Editing a nanobody against acyl carrier protein

The target is acyl carrier protein from Hyphomicrobiales: MSDVSQRLMQLLEKQTGKSFADLDPATEFEAMGIDSFDFIELLFLIEDEFGVEIDYRANDVASRLKRVGDVVAIVEERVAAKDEGMMMGALPAAAS

The starting nanobody, numbered sequentially along its chain, is: EVQLVESGGGLVQAGGSLRLSCVASGITYPSSLMAWYRQPPGNERDWVATITVVSPFYADSVKGRFTVSRDNAKNTLYLQMNSLEPEDTATYYCWDQEDDIWGQGTLVTVSS

The predicted pose of the binder on its target:
Amino acid sequence: MSDVSQRLMQLLEKQTGKSFADLDPATEFEAMGIDSFDFIELLFLIEDEFGVEIDYRANDVASRLKRVGDVVAIVEERVAAKDEGMMMGALPAAAS
Amino acid sequence: EVQLVESGGGLVQAGGSLRLSCVASGITYPSSLMAWYRQPPGNERDWVATITVVSPFYADSVKGRFTVSRDNAKNTLYLQMNSLEPEDTATYYCWDQEDDIWGQGTLVTVSS
């Protein structure tokens, strides 16, 4: 299990109050009882935690980021792209 | 049109192994996340394993026995199932997160 996915699951549990002992990526956020405000806050927390941008609009959120797996996929993709750029010439940050 | 086709299912004795394949056709790019699910006879569909661009995840019931992998050049998702138990009997489905589509399923029967 990657560090990104584990940190992401911790954020999801904190925000929703639900346990993700078994990750089911097809689970819809609406089925978990997560309203639009909670979901937008979740995205903001994710962007801040990982230092990435997740572009969204109301229609895009409803159609493209409706399931847990949608968020996992985009976050891991953005973090991988960020880490690749950092490896090309960046000095390691202090312990983070 | 994007389609997923599972194969490799069949009848196997307890303790045996099977390797399932899920071939994606009509895809122009590999999906960032794919998953295996299973539906035991008369029961709900359960999540089995996920693979992302980074690493795999497994349900607790299959950890150490099943391995998910993929070959992006062939647009194929695999599930290696070892130490099979009768409780693993189910129709196995693959799911493609990007297109939100499911395959038709492949039946695995594990006899004691």
């Amino acid at each position: 299990m990657s560090d990104v996915s584990q940190r992401l699951m911790q954020l999801l549990e904190k925000q929703t109050g639900k346990s993700f002992a078994d990750l089911d990526p097809a689970t819809e956020f609406e089925a978990m009882g997560i309203d639009s405000f909670d979901f937008i806050e979740l995205l903001f927390l994710i962007e801040d935690e990982f230092g990435v941008e997740i572009d969204y609009r109301a229609n895009d959120v409803a159609s493209r980021l409706k399931r847990v797996g949608d968020v996992v996929a985009i976050v891991e993709e953005r973090v991988a792209a960020k880490d690749e750029g950092m490896m090309m010439g960046a000095l390691p940050a202090a312990a983070s | 049109e994007v389609q997923l086709v599972e194969s490799g299912g069949g009848l196997v004795q307890a303790g045996g192994s099977l390797r399932l394949s899920c071939v994606a056709s009509g895809i122009t790019y590999p999906s960032s996340l794919m998953a295996w699910y299973r539906q035991p006879p008369g029961n709900e569909r359960d999540w089995v394993a996920t693979i992302t661009v980074v690493s795999p995840f497994y349900a607790d019931s299959v950890k150490g026995r099943f391995t998910v992998s993929r070959d992006n050049a062939k647009n194929t998702l695999y599930l290696q199932m070892n130490s099979l138990e009768p409780e693993d009997t189910a129709t196995y489905y693959c799911w493609d997160q990007e297109d939100d589509i499911w395959g038709q399923g492949t039946l695995v029967t594990v006899s004691s």

Every structure and binding outcome here is a computer prediction, not a measurement.

1. What does T52H do to binding? It is predicted to impair it severely. In CDR2, T52 touches and hydrogen-bonds to target E76, but with histidine no reliable pose emerges. The ring may be too bulky for this spot. The starting design remains the incumbent.

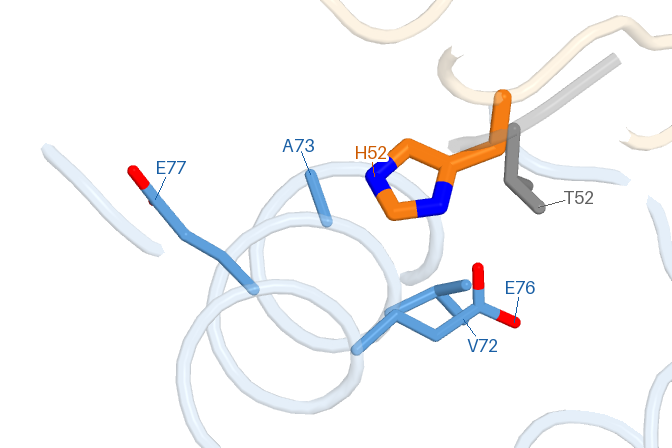
T52H near target V72, A73 and E76, with the old side chain gray, the new one orange and target residues blue. Each close-up shows one of several predicted models, with close polar atoms joined by dashes; a bond that most other predictions lack is treated as absent in the text.

2. Does T50S+F57Y make a better or a worse binder? Neither, as predicted binding stays comparable. In CDR2, serine 50 only grazes target P25, which threonine rested against. Tyrosine 57 keeps the contact with target S5, reaches V72 and hydrogen-bonds to E76. The loss and gain may cancel, and neither edit is kept.

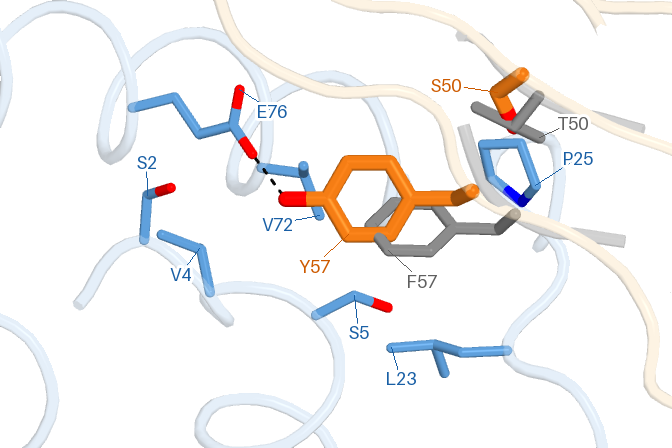
T50S+F57Y near target S5, P25, V72 and E76.

3. Is F57M worth making? Not for binding, where no change is expected. Methionine lies against the target's helical S5 just as phenylalanine does, so this contact seems not to need a ring. The incumbent stays.

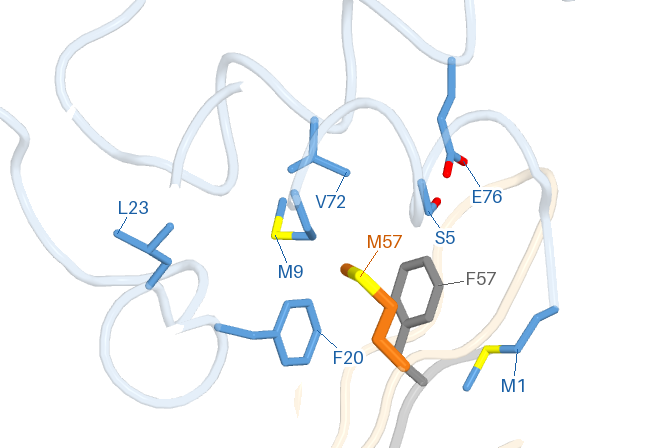
F57M near target M1, S5, M9 and V72.

4. How would V54T+S55M change the interaction? It is predicted to leave it much the same. In CDR2, V54 leans on target S2 and E76, and threonine trades those contacts for a hydrogen bond to E76. Residue 55 only brushes target S2 before and after. The pair is dropped.

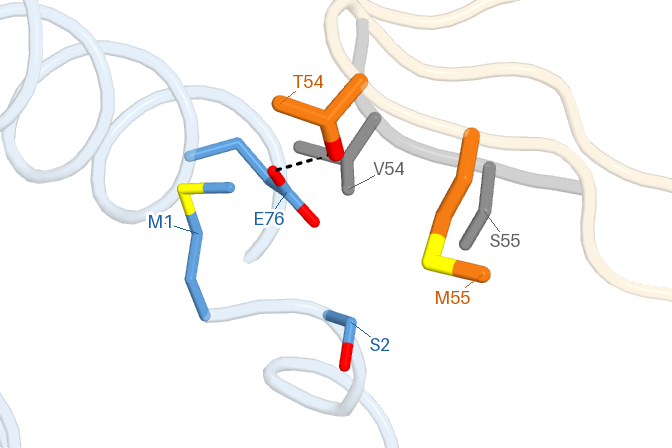
V54T+S55M near target M1, S2 and E76.

5. What is the effect of L33M+V54T? Predicted binding improves greatly. The pose shifts, and residue 33 in CDR1 moves from target G69, V72 and A73 to P25, R67 and G69. T54 hydrogen-bonds to target E76 through both side chain and backbone. Binder T52 now meets target V72, while binder V53 meets A73 and makes a backbone hydrogen bond to E76. Binder W95 loses target P25, and Y37 its bond to the A26 backbone. Flexible methionine may let CDR2 settle along the helix, but this design cannot divide the credit between its edits. It becomes the incumbent.

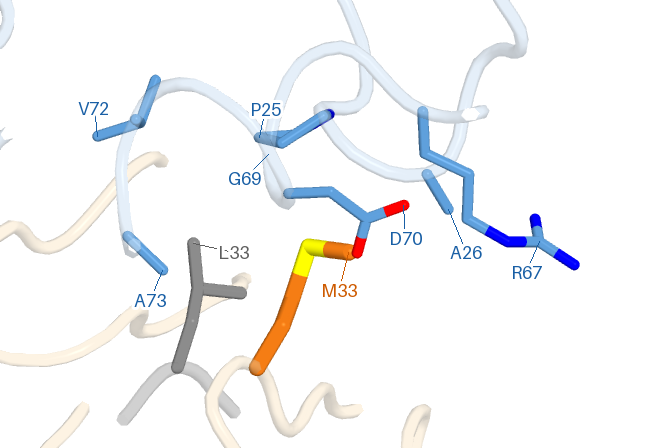
L33M near target P25, R67, G69, V72 and A73.

6. Is the binder better or worse with V53L? It is predicted to be worse. In CDR2, V53 nestles against target A73, E76 and E77. Leucine keeps the backbone bond to E76 but rests only against E77, and losing that snug fit may be the cost. The edit is dropped.

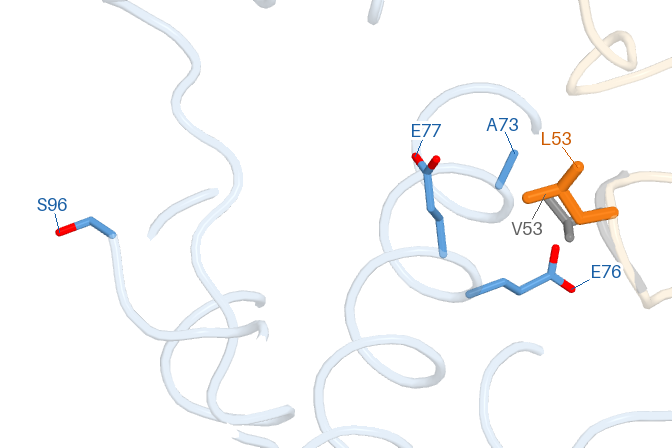
V53L near target A73, E76 and E77.

7. Would T52V pay off? Not in binding, which is expected to hold level. Valine gives up the hydrogen bond to target E76, keeps G69, V72 and A73, and adds P25. Binder V53 loses its hold on target E76 and E77, while W47 and T50 gain hydrogen bonds to target D24. Valine has threonine's shape, which seems to matter more here than the hydroxyl. The incumbent stays.

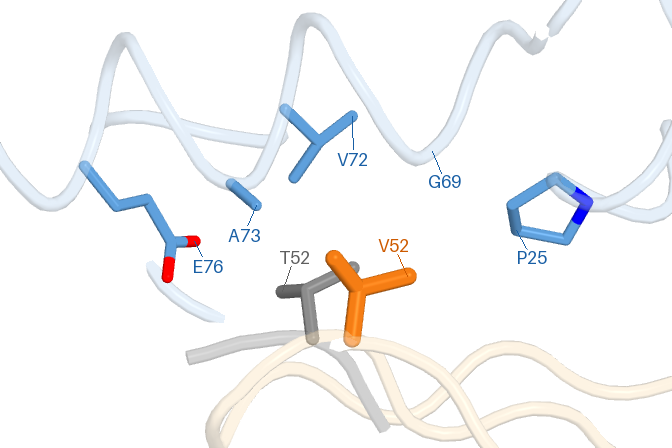
T52V near target P25, G69, V72, A73 and E76.

8. How would Q97S alter the interaction? It is predicted to strengthen it. In CDR3, Q97 hydrogen-bonds to target D70, whereas serine makes no lasting contact. However, binder D100 regains the salt bridge to target R67 seen in the starting design. The shorter side chain may leave room for that charge pair. This design becomes the incumbent.

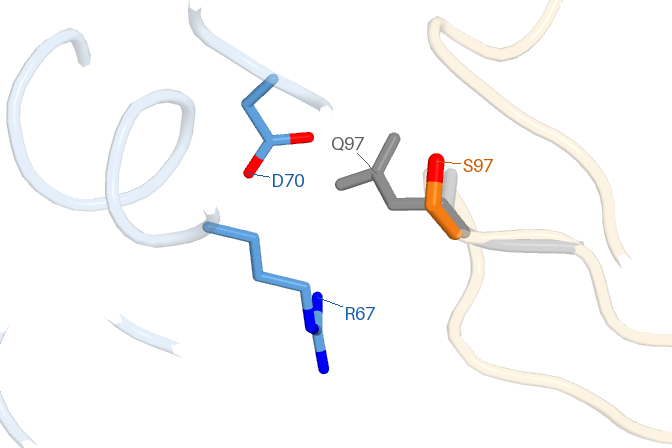
Q97S near target R67 and D70.

9. What does S55G+E98M do to binding? It is predicted to impair it. By now S55 in CDR2 hydrogen-bonds to target S2, S5 and E76, and glycine loses all of this. Residue 98 in CDR3 has no stable contact in either form. The pose shifts, and binder T52 loses target V72 and its bond to E76. The missing serine is a plausible cause, though E98M may contribute. Neither edit is kept.

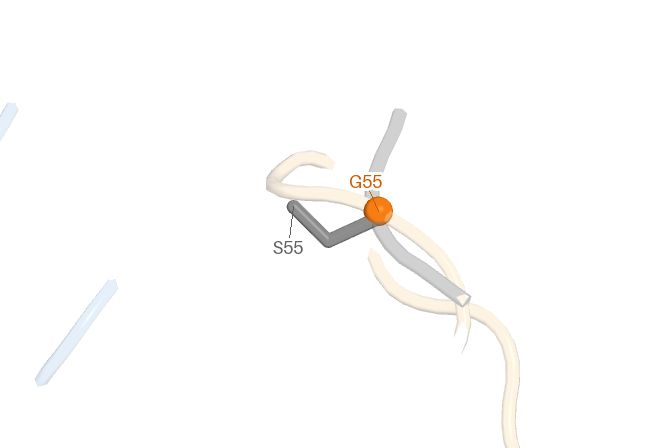
S55G, with the old binder overlaid on the new pose and no target residue near enough to show.

10. With S97 in place, does V53L make a better or a worse binder? Neither, as predicted binding is comparable. Leucine loses its side-chain contact with target E76 but keeps the backbone bond, E77 and, this time, A73. Holding A73 may explain the difference from design 6. Valine stays.

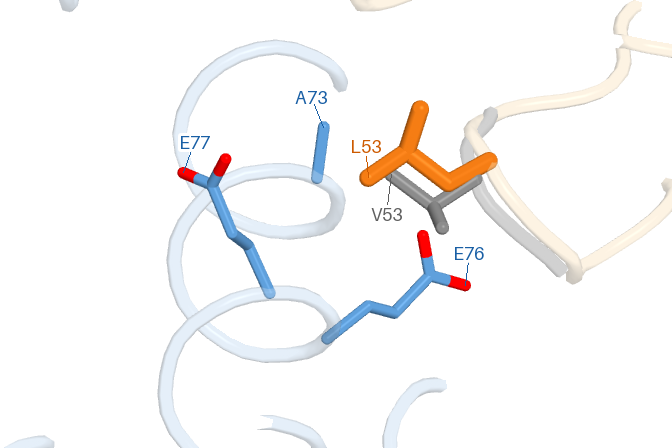
V53L beside target A73, E76 and E77.

11. Is S55A worth making? Probably not, since binding is predicted to fall. Alanine keeps the backbone bond to target E76 but lacks the hydroxyl that bonds to S2, S5 and E76. This single edit suggests that the hydroxyl matters in the current pose, unlike in design 4, where serine was scarcely in contact. S55 stays.

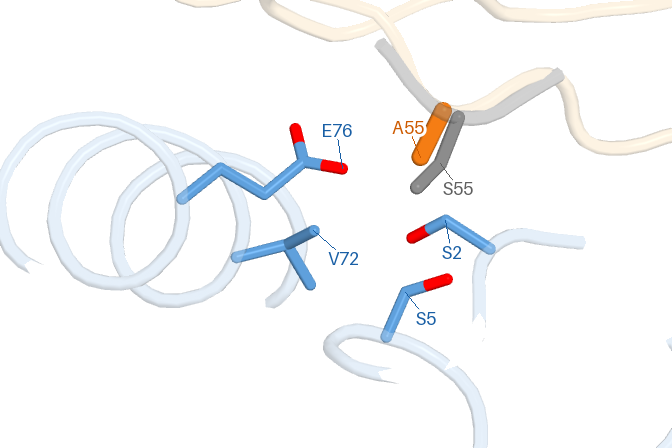
S55A near target S2, S5 and E76.

12. How would M33L change the interaction? It is predicted to weaken it. Leucine keeps target R67 and G69 but touches A26 instead of P25, and binder V53 loses its side-chain contact with target E76. An unbranched chain may fit better between the target's loop and helix. This reversal supports a share for M33 in the gain of design 5, and methionine stays.

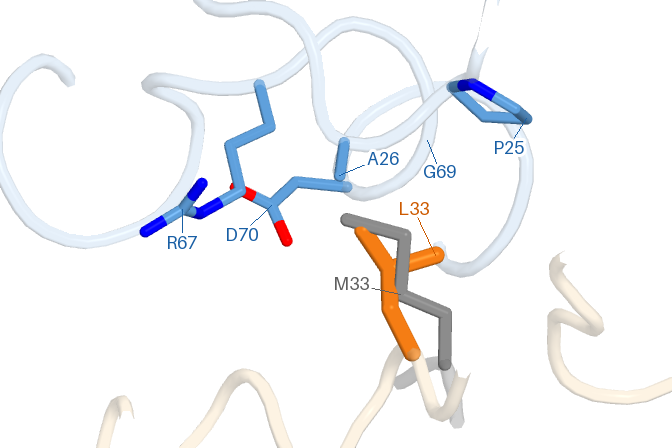
M33L near target P25, A26, R67 and G69.

13. What is the effect of T52M? Predicted binding suffers. Methionine keeps target V72 and A73 and adds P25 and G69, but loses the hydrogen bond to E76. Valine lost that bond without penalty, so methionine's length or flexibility is the likelier problem. The edit is dropped.

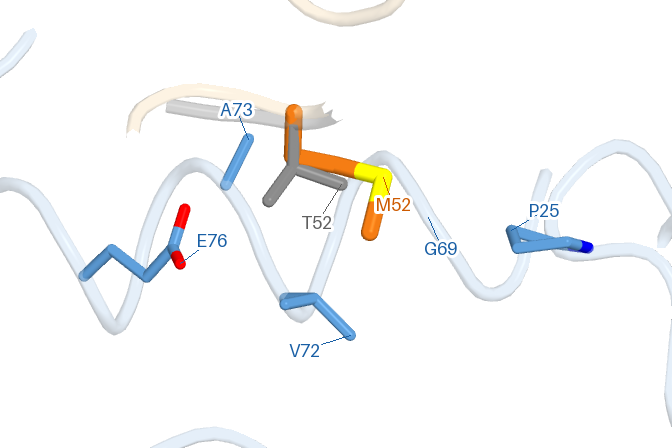
T52M near target P25, G69, V72, A73 and E76.

14. Is the binder better or worse with F57H? It is predicted to be worse. F57 now lies in a nonpolar patch formed by target M1, M9, P25 and V72. Histidine retains only P25, and binder S55 loses its bond to target S5. The smaller, more polar ring probably covers this patch poorly. F57 stays.

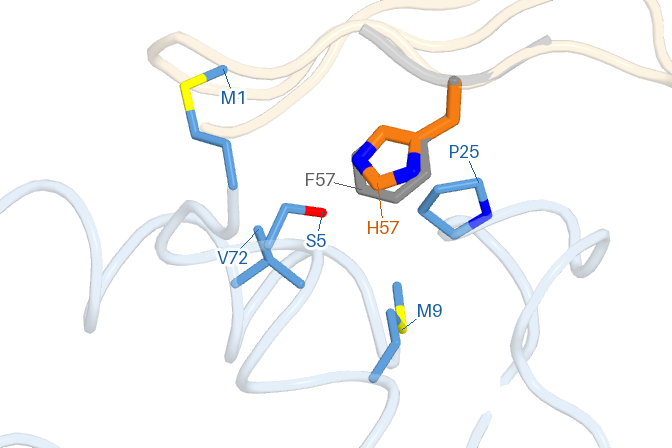
F57H near target M1, M9, P25 and V72.

15. Would T52N pay off? No, binding is predicted to fall sharply. Asparagine touches only target A73, losing V72 and the bond to E76. Neighboring binder V53 also lets go of target A73 and E76. A polar amide without threonine's compact branching appears to unseat this stretch of CDR2. T52 stays.

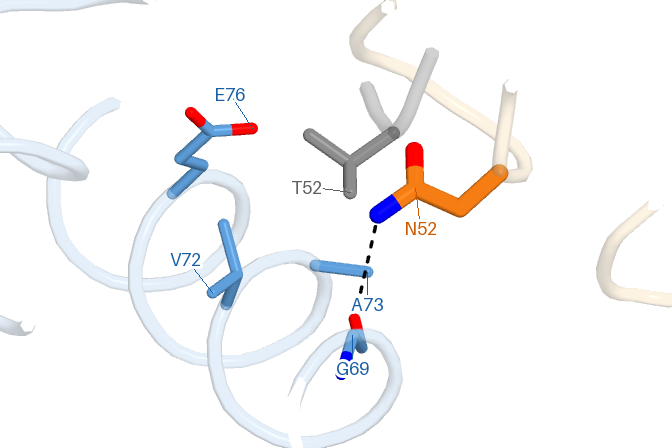
T52N near target G69, V72, A73 and E76.

16. How would M33Q alter the interaction? It is expected to make little difference. Glutamine keeps target P25 and G69 and exchanges the R67 contact for a hydrogen bond to D70. Its reach resembles methionine's, suggesting that shape counts for more here than being nonpolar. The incumbent stays.

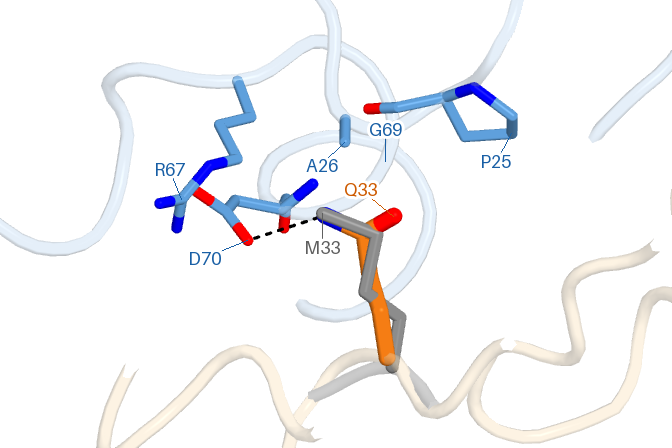
M33Q near target P25, R67, G69 and D70.

The best design overall is design 8, which carries L33M+V54T+Q97S. It is predicted to bind far better than the start, with moderate confidence in the modelled interface.

Its sequence is: EVQLVESGGGLVQAGGSLRLSCVASGITYPSSMMAWYRQPPGNERDWVATITVTSPFYADSVKGRFTVSRDNAKNTLYLQMNSLEPEDTATYYCWDSEDDIWGQGTLVTVSS

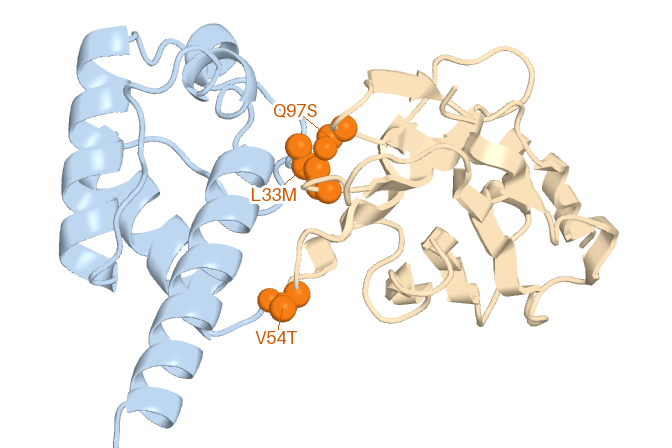
The final complex, with the target pale blue, the binder pale orange and the side chains that differ from the start as orange spheres.

The predictions favor a binder whose CDR2 fits closely along the target helix bearing V72, A73 and E76. That means a small, beta-branched threonine or valine at 52, valine at 53, and hydroxyls at 54 and 55 to bond with target E76, although T54 was never tested alone. Position 57 favors a large hydrophobic side chain over target M1, M9, P25 and V72. Position 33 favors a long, unbranched methionine or glutamine between target P25 and G69. A short serine at 97 is favored, apparently because it lets binder D100 pair with target R67.

Binder Y37, W47, T50 and W95 cover the target loop from L23 to A26, and binder K63 forms a salt bridge with target D22, but none of these was edited alone. The predictions disfavor histidine, asparagine or methionine at 52, loss of the hydroxyl at 55 in the final pose, histidine at 57 and leucine at 33. Leucine at 53 is at best neutral.